The target was a DUF3757 domain-containing protein from the Telluria group of bacteria. Its binding site spread across several strands and their neighbouring loops, mixing nonpolar side chains with acidic and basic ones.

Target sequence: MKLLPPTLCAATMALFQSMAGAAAVVPECPKSIQEKSIQILDAPSSWAAFVGSPLYLHGAAPMSGPPEQLGELADFKQKRGKNTWTSTYQLDGKFPEGKWLACTYGESDQVTLSQRLDDSIQVCTFTYRKGTHVGQNDIAIRCQ

The starting binder, an antibody Fv: VH: QVQLQQWGAGLLKPSETLSLTCGVYGETLRIHSWSWVRQPPGKRLEWIGEITPRGRTDYHPSLKSRVTISLDMSKNQFSLNLTSVTAADTAVYFCARFNEFSSLNFDPWGQGTLVTVSS VL: DIQMTQSPSFVSASVGDRVTITCRASQGDGLIIAWYQQKPGKAPKLVIYANDILRSGVPSRFSGSGSGTEFTLTISSLQPEDFATYYCQHASRKTSFGQGTKLEIK

Computed backbone of the complex, before any changes:
């Protein structure tokens, strides 16, 4: 008597759940860039570099092309809620350099992390809430 | 720390062109948009316009026909030209970084340049 | 377009006083407001953004509040260095500012 492999049933259920659970890939901005992940390359001769504190997430927006290639922010509307404010970006136009998420760190947006978004995304809403550190915002991203 | 410093001629005759330059120090022009705002004596701040890193501009409708904002990436500077000035253009002119990523505010600002248009 | 109207135009107060400055929008819902301090001969400085968030380095005696079309900036215990003109801003791409409130020390 041959037993059916349990992995076949689990694989089918996992694939079904994965496909049914996602409308689009929605990356999350890292909440911080830890000081240990920051290196100062080419510090001036005879000087030692030391990074003593993390950079906290301050802003985020989708862009036409990546920040280092002078990407443009998508058109958006903002609205203030009770303890939040939101920015809703329209991503249904042409994006020949791709749709990119930019996450910015430090109160002056000194550092940017970016990654490519799924080309099928049509609209994203960024919901801001004041974080616990100076200049930090908690940012929830929902796209469809 | 980001600092904005501005320069240009402060005394003009009617019909001349106002020309101001803003130098940006401690940050590249490649991330934020950059704006000009003016303040007539004793009056409120008035937004003039903005320029994005790719050079896209947006201007206040009342000034659109006379205003040009430009970038110079190699010098890390941006500029304001306002043609055909009149006494109504007398104001302190400020450059400012416009924060589009979170809450649409101006921070930091240049030191300001008083532009007087003589009668 | 949304117009911002501040009141009062002038406040005369003593060190230690609580001061409240009001900014009223002509229309709108869910507006995002910033507040600026400007000392004579100087550029404006950002004090409050997103209605109630303090810019880093601004003393905690400053606070923002408000909803609908009415917004306030409050200084809980006035200090001599707080003498300035204060502006509200409807934060938008083609932004608009209030006419200002001049705060004078008695």
């Amino acid at each position: 008597m041959k037993l059916l492999p349990p992995t076949l049933c689990a694989a089918t259920m996992a694939l079904f759940q994965s496909m049914a659970g996602a409308a689009a890939v929605v990356p999350e901005c890292p909440k911080s860039i830890q000081e240990k992940s920051i290196q100062i390359l080419d510090a001036p001769s005879s000087w030692a570099a030391f990074v003593g504190s993390p950079l906290y997430l301050h802003g985020a927006a989708p862009m036409s092309g990546p920040p280092e290639q002078l990407g443009e922010l998508a058109d958006f509307k903002q609205k203030r809620g009770k303890n939040t404010w939101t920015s809703t970006y329209q991503l249904d136009g042409k994006f020949p350099e791709g749709k990119w998420l930019a996450c910015t760190y430090g109160e002056s947006d000194q550092v940017t992390l970016s990654q490519r978004l799924d080309d099928s995304i049509q609209v994203c809403t960024f919901t801001y809430r004041k974080g616990t550190h100076v200049g930090q915002n908690d940012i929830a991203i929902r796209c469809q | 720390q980001v600092q904005l410093q501005q320069w240009g001629a402060g005394l003009l005759k009617p019909s001349e062109t106002l020309s101001l330059t803003c130098g940006v120090y401690g940050e590249t022009l490649r991330i934020h948009s950059w704006s000009w705002v003016r303040q007539p004596p004793g009056k409120r701040l008035e937004w003039i316009g903005e320029i994005t890193p790719r050079g896209r501009t947006d201007y206040h409708p009342s000034l659109k026909s006379r205003v040009t904002i430009s970038l110079d990436m190699s010098k890390n500077q941006f500029s304001l030209n306002l043609t055909s000035v009149t006494a109504a253009d007398t104001a302190v002119y400020f450059c400012a970084r416009f924060n589009e990523f979170s809450s649409l505010n101006f921070d930091p600002w240049g030191q300001g340049t008083l532009v007087t248009v003589s009668s | 377009d949304i117009q911002m109207t501040q009141s009062p135009s002038f406040v005369s107060a003593s060190v230690g006083d609580r001061v409240t400055i009001t900014c009223r929008a002509s229309q709108g819902d869910g507006l995002i407001i910033a507040w600026y301090q400007q000392k004579p001969g100087k550029a404006p400085k950002l004090v409050i953004y997103a209605n109630d968030i303090l810019r880093s380095g601004v003393p905690s005696r400053f606070s923002g509040s408000g909803s609908g079309t009415e917004f306030t900036l409050t200084i809980s215990s006035l200090q001599p260095e707080d003498f300035a003109t204060y502006y509200c801003q409807h934060a938008s791409r083609k932004t608009s500012f209030g006419q200002g409130t001049k705060l004078e020390i008695k």

Every structure and binding outcome here was computed, and none was measured. The prefixes H: and L: mark the binder's heavy and light chains, and target residues have no prefix. Numbering runs sequentially along each chain. Each variant was made from, and compared with, the best design so far.

All told, the H:Arg54Glu variant was predicted to bind more weakly. In CDR-H2, the arginine had formed a salt bridge with Glu97 and a hydrogen bond to the Leu70 backbone. Glutamate lost both and brought its negative charge close to Glu72, a cost that new contacts elsewhere apparently did not offset.

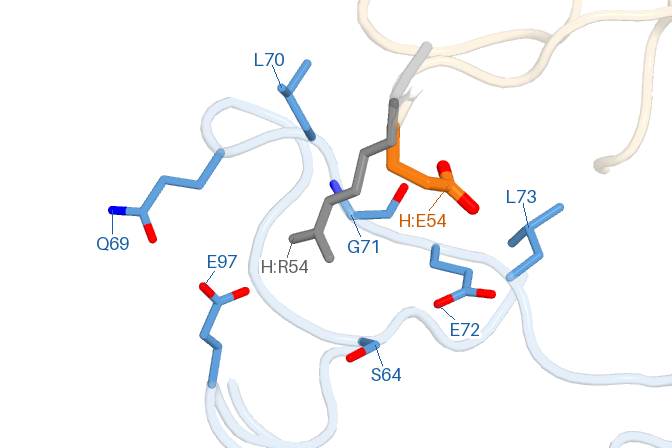
H:Arg54Glu near Leu70, Glu72 and Glu97, with the old side chain gray, the new one orange and target residues blue. Throughout, dashed lines are the polar contacts of just the one model drawn; only those that persist from model to model count as bonds in the text.

The L:Tyr49Arg variant would probably bind far less strongly, according to the prediction. This framework tyrosine had only grazed His58 and Glu107. With arginine, the binder could not be placed reliably on the target, so the contacts left the large loss unexplained.

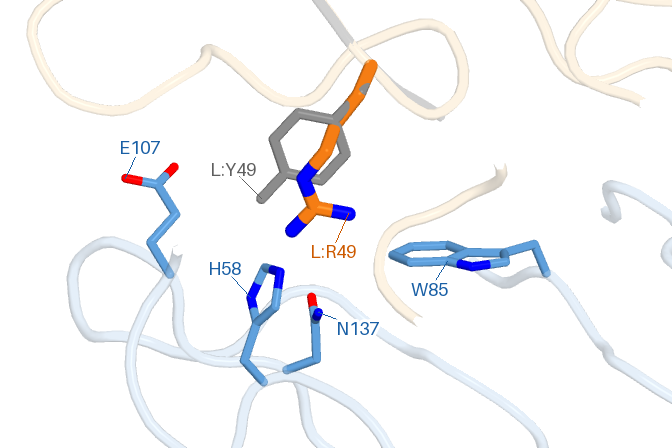
L:Tyr49Arg overlaid on the earlier design's pose, near His58, Trp85 and Glu107.

Consider H:Ser102Arg with L:Ile32Trp, which together sharply worsened predicted binding. The CDR-H3 serine had hydrogen-bonded through its backbone to Gln78 and Trp85, while the CDR-L1 isoleucine lay against Gln78, Lys79, Arg80 and Trp85. No dependable complex emerged. Larger side chains may have crowded this patch, though either edit could have been responsible.

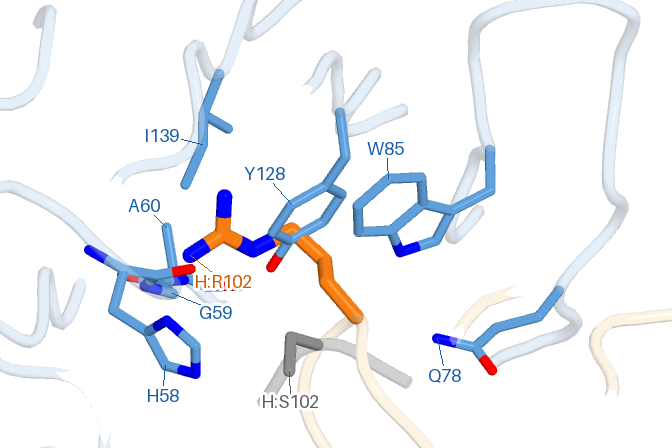
H:Ser102Arg overlaid on the earlier design's pose, among Gln78, Trp85 and Tyr128.

The sequence containing H:Leu104Phe and L:Asn51Gln was modelled as binding more loosely. In CDR-H3, phenylalanine met Phe76 and Gln78 as leucine had, and in CDR-L2, glutamine kept asparagine's contact with Arg80. Both side chains grew, but their unchanged partners offered no clear reason for the decline.

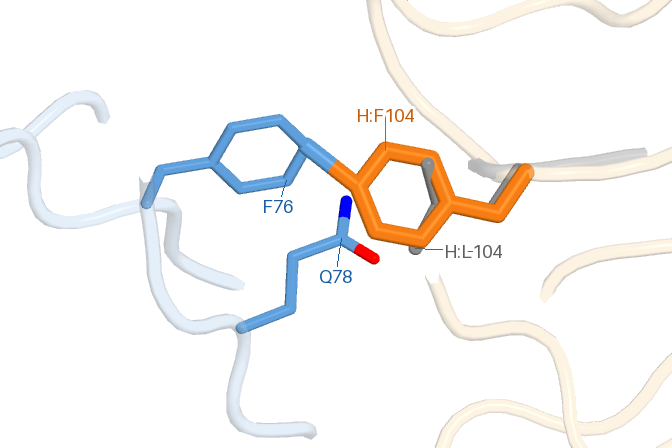
H:Leu104Phe beside Phe76 and Gln78.

Overall, the H:Arg56Lys variant was expected to bind about as well. The CDR-H2 arginine had formed a salt bridge with Glu72, which lysine scarcely reached. That bridge seemed dispensable, at least while the position stayed positive. The edit was not kept.

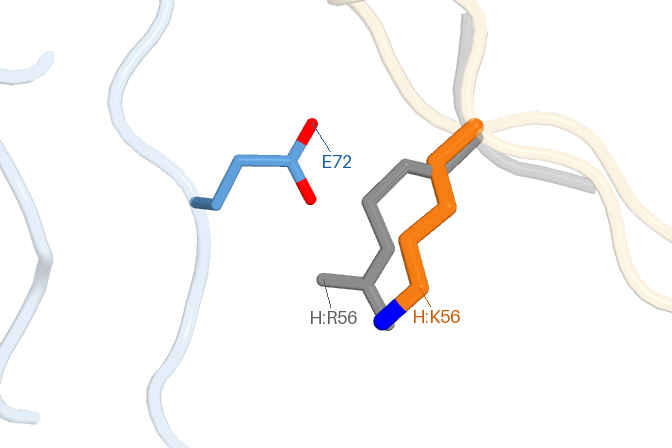
H:Arg56Lys beside Glu72.

The H:Phe101Tyr variant was predicted to bind about as strongly. This CDR-H3 ring still rested on Ala61, Leu73 and Thr104, and its backbone still bonded to Tyr128. Contact with Ala60 disappeared, while H:Asn99 gained a hydrogen bond to Asp109. The added hydroxyl brought no evident net benefit, and the starting design remained in place.

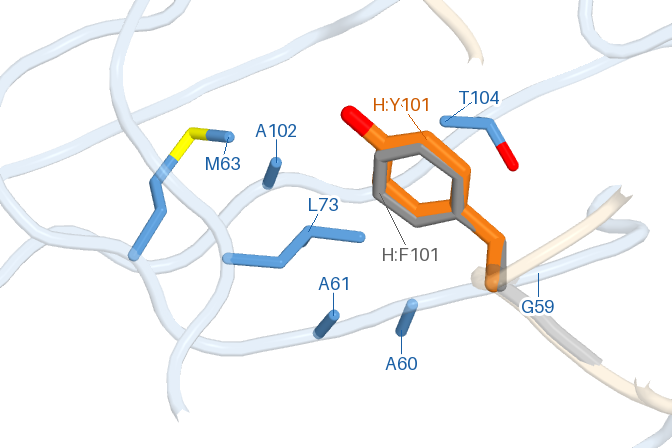
H:Phe101Tyr among Ala60, Ala61, Leu73 and Thr104.

Consider H:Asn99Ser with H:Phe101Trp, a CDR-H3 pair that improved predicted binding. Tryptophan kept phenylalanine's partners, reached Met63, Ala102 and Asp109, and added a backbone-to-backbone hydrogen bond with Ala60. Serine only brushed Asp109, where asparagine had brushed His58 too, and H:Met73 lost contact with Leu70. Broader coverage of a largely nonpolar patch was a plausible explanation, but the paired edits could not be credited separately. Both were carried forward.

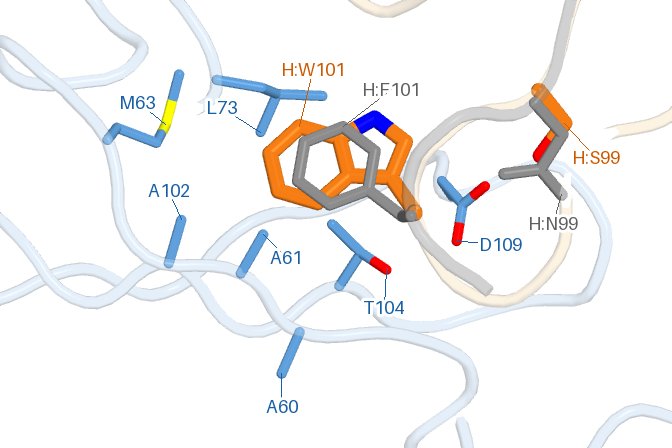
H:Phe101Trp and H:Asn99Ser with Ala60, Met63, Leu73, Ala102 and Asp109.

The sequence containing H:Thr52Gly bound more loosely in the prediction. The CDR-H2 threonine had leaned on Glu72 and hydrogen-bonded to it, whereas glycine made no lasting target contact. Losing the hydroxyl likely mattered, and glycine may also have made the loop more flexible.

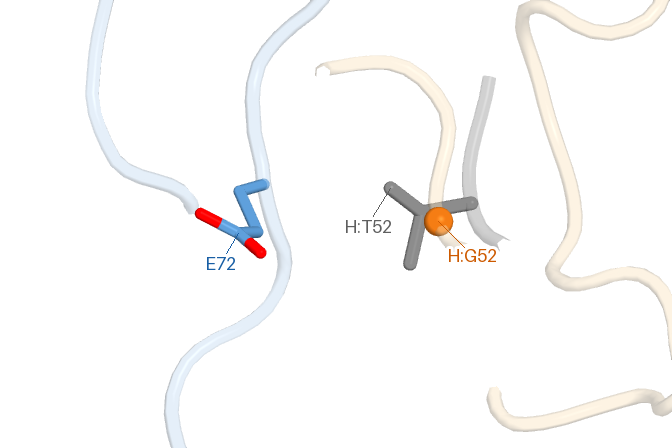
H:Thr52Gly beside Glu72.

All told, the variant with H:Ser102Asp and L:Ile32Pro was computed to bind far more weakly. Serine and isoleucine had both engaged the patch around Gln78 and Trp85, and their replacements gave no trustworthy bound structure. Burying a charge is costly and proline restricts the backbone, so either could have disturbed the fit.

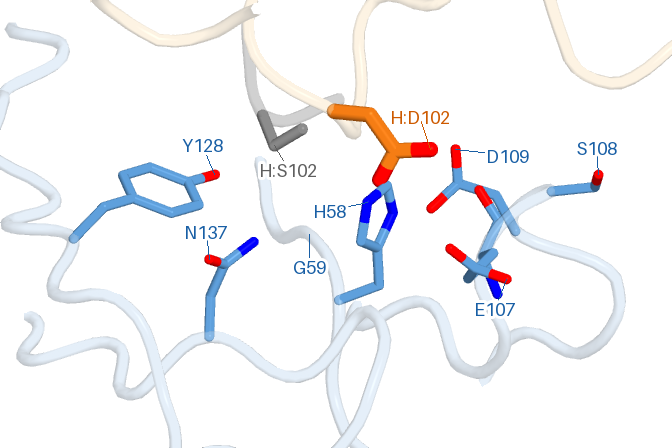
H:Ser102Asp overlaid on the earlier design's pose, near His58, Asp109 and Tyr128.

The H:Pro53Leu variant would probably bind less strongly, the modelling indicated. The CDR-H2 proline had sat against Leu70, which leucine hardly touched despite its size. H:Ile31 and L:Ser56 gained contacts, but H:Arg30 left Leu70, and the hydrogen bonds from H:His32 to Asp109 and H:Trp101 to Ala60 vanished. Proline may have held a loop shape that supported the wider interface.

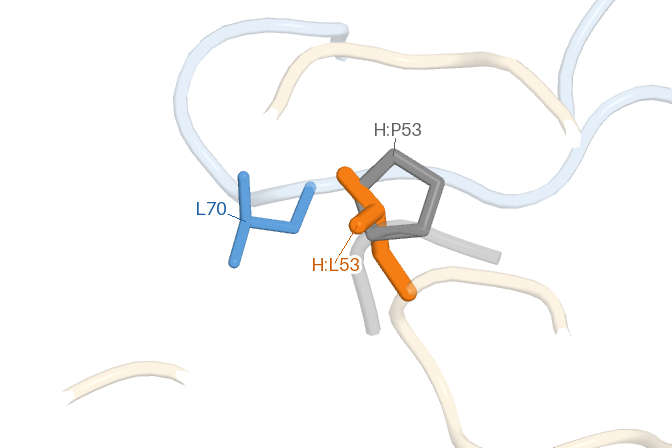
H:Pro53Leu beside Leu70.

Consider H:Phe98Leu, which strengthened predicted binding. Neither residue at this CDR-H3 position made steady contact with the target. Elsewhere, the L:Ser56 backbone gained a hydrogen bond to Glu107, and H:Leu104 lost its packing against Gln78. The contacts did not settle the cause, though an indirect effect on loop position was possible. The edit joined the best design so far.

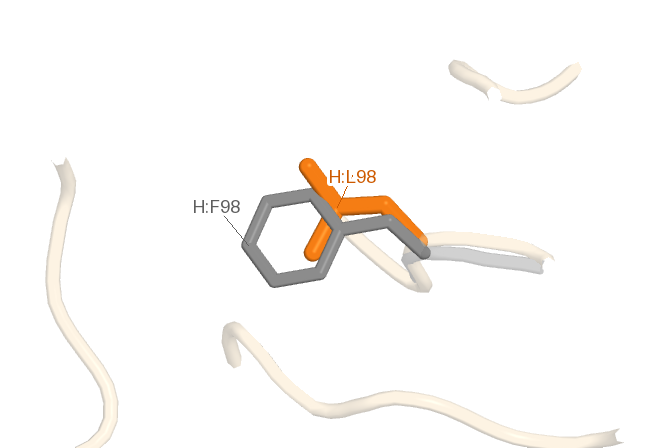
H:Phe98Leu, with no target residue close enough to be drawn.

The sequence containing L:Ile32Tyr was predicted to bind far more loosely. Isoleucine had nestled against Gln78, Arg80 and Trp85, and with tyrosine the binding arrangement became uncertain. This spot seemed to need a compact, branched side chain. The result also suggested that the earlier tryptophan and proline edits here could have done harm without any change at H:Ser102.

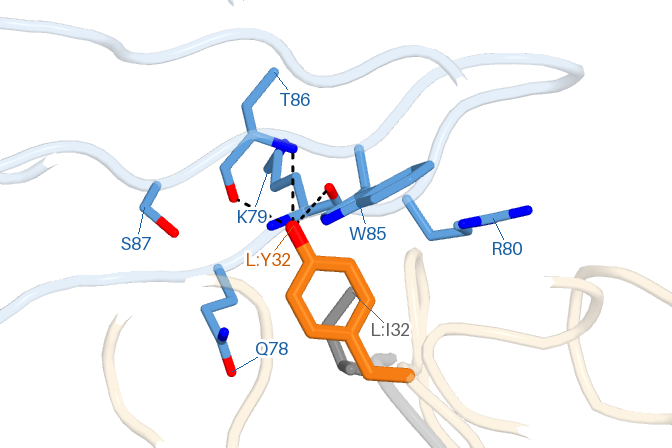
L:Ile32Tyr among Gln78, Lys79, Arg80 and Trp85.

On balance, the H:Ser103Ala variant was expected to bind more strongly. The CDR-H3 serine had only skimmed Gln78, whereas alanine settled against Trp85. Next door, H:Leu104 regained its packing with Gln78 and added a backbone hydrogen bond to it, although H:Pro53 lost contact with Leu70. A methyl group plausibly suited the aromatic neighbour better than a hydroxyl did. The edit was kept.

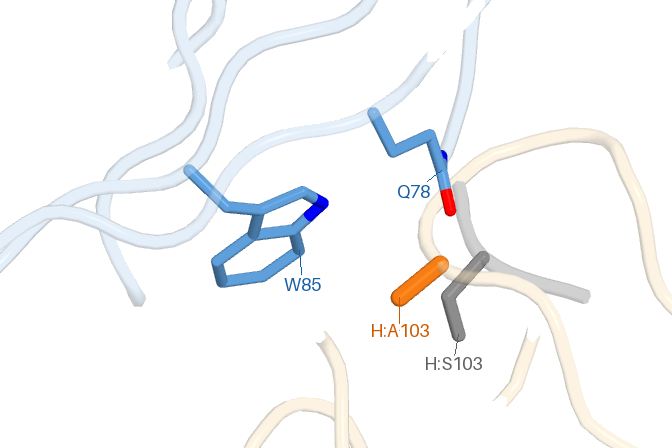
H:Ser103Ala beside Gln78 and Trp85.

The H:Trp101Phe variant would probably bind about as strongly, by the computed estimate. The restored phenylalanine no longer pressed against Ala60 or Ala102, but it kept the other packing partners and both backbone hydrogen bonds. Tryptophan stayed, yet its extra bulk appeared unnecessary in this background, another reason not to give it sole credit for the earlier gain.

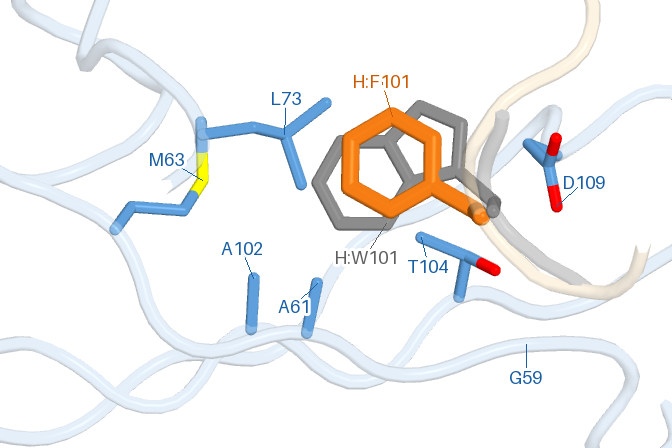
H:Trp101Phe among Ala61, Met63, Leu73, Ala102 and Thr104.

Consider H:Arg30Phe, which left predicted binding about the same. In CDR-H1, phenylalanine kept arginine's contact with Leu70 and added Glu68. Nearby packing increased, but H:His32 lost its hydrogen bond to Asp109, and H:Arg54 traded a bond to the Gln69 backbone for one to that of Ser64. Gains and losses may have cancelled, and arginine was retained.

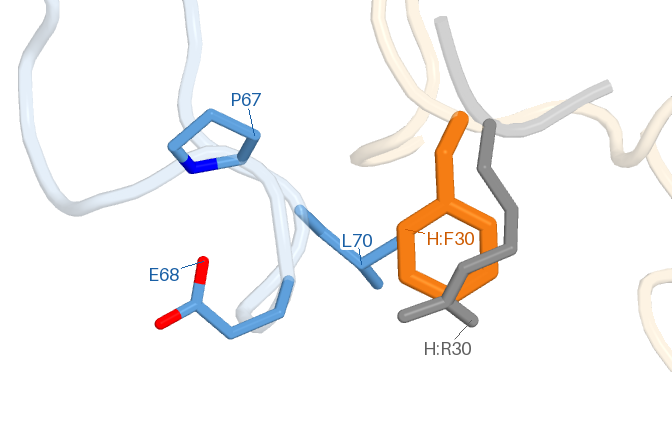
H:Arg30Phe beside Pro67, Glu68 and Leu70.

The best design overall carried H:Phe98Leu, H:Asn99Ser, H:Phe101Trp and H:Ser103Ala, all in CDR-H3. It was predicted to bind far better than the start, with a confidently modelled interface.

Its sequence: VH: QVQLQQWGAGLLKPSETLSLTCGVYGETLRIHSWSWVRQPPGKRLEWIGEITPRGRTDYHPSLKSRVTISLDMSKNQFSLNLTSVTAADTAVYFCARLSEWSALNFDPWGQGTLVTVSS VL: DIQMTQSPSFVSASVGDRVTITCRASQGDGLIIAWYQQKPGKAPKLVIYANDILRSGVPSRFSGSGSGTEFTLTISSLQPEDFATYYCQHASRKTSFGQGTKLEIK

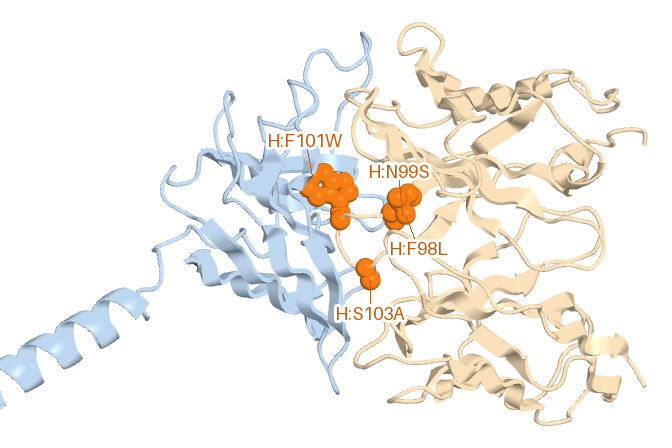
The whole final complex, with the target pale blue, the binder pale orange and side chains that differ from the start as orange spheres.

For this target, the predictions favored a CDR-H3 with an aromatic ring at H:101 over Ala61, Met63 and Leu73, where phenylalanine served about as well as tryptophan. They preferred a small nonpolar residue at H:103 against Trp85, and leucine over phenylalanine at H:98, away from direct contact. Around Leu70, Glu72 and Glu97, they favored a hydrogen-bonding threonine at H:52, proline at H:53 and a positive arginine at H:54, while H:30 and H:56 each tolerated a substitution. In the light chain, they favored keeping L:Ile32 and L:Tyr49.

The predictions argued against a negative charge at H:54, a bulky aromatic at L:32 and arginine at L:49. Charged residues at H:102, proline at L:32 and larger side chains at H:104 and L:51 also deserved caution, though these were tested only in pairs.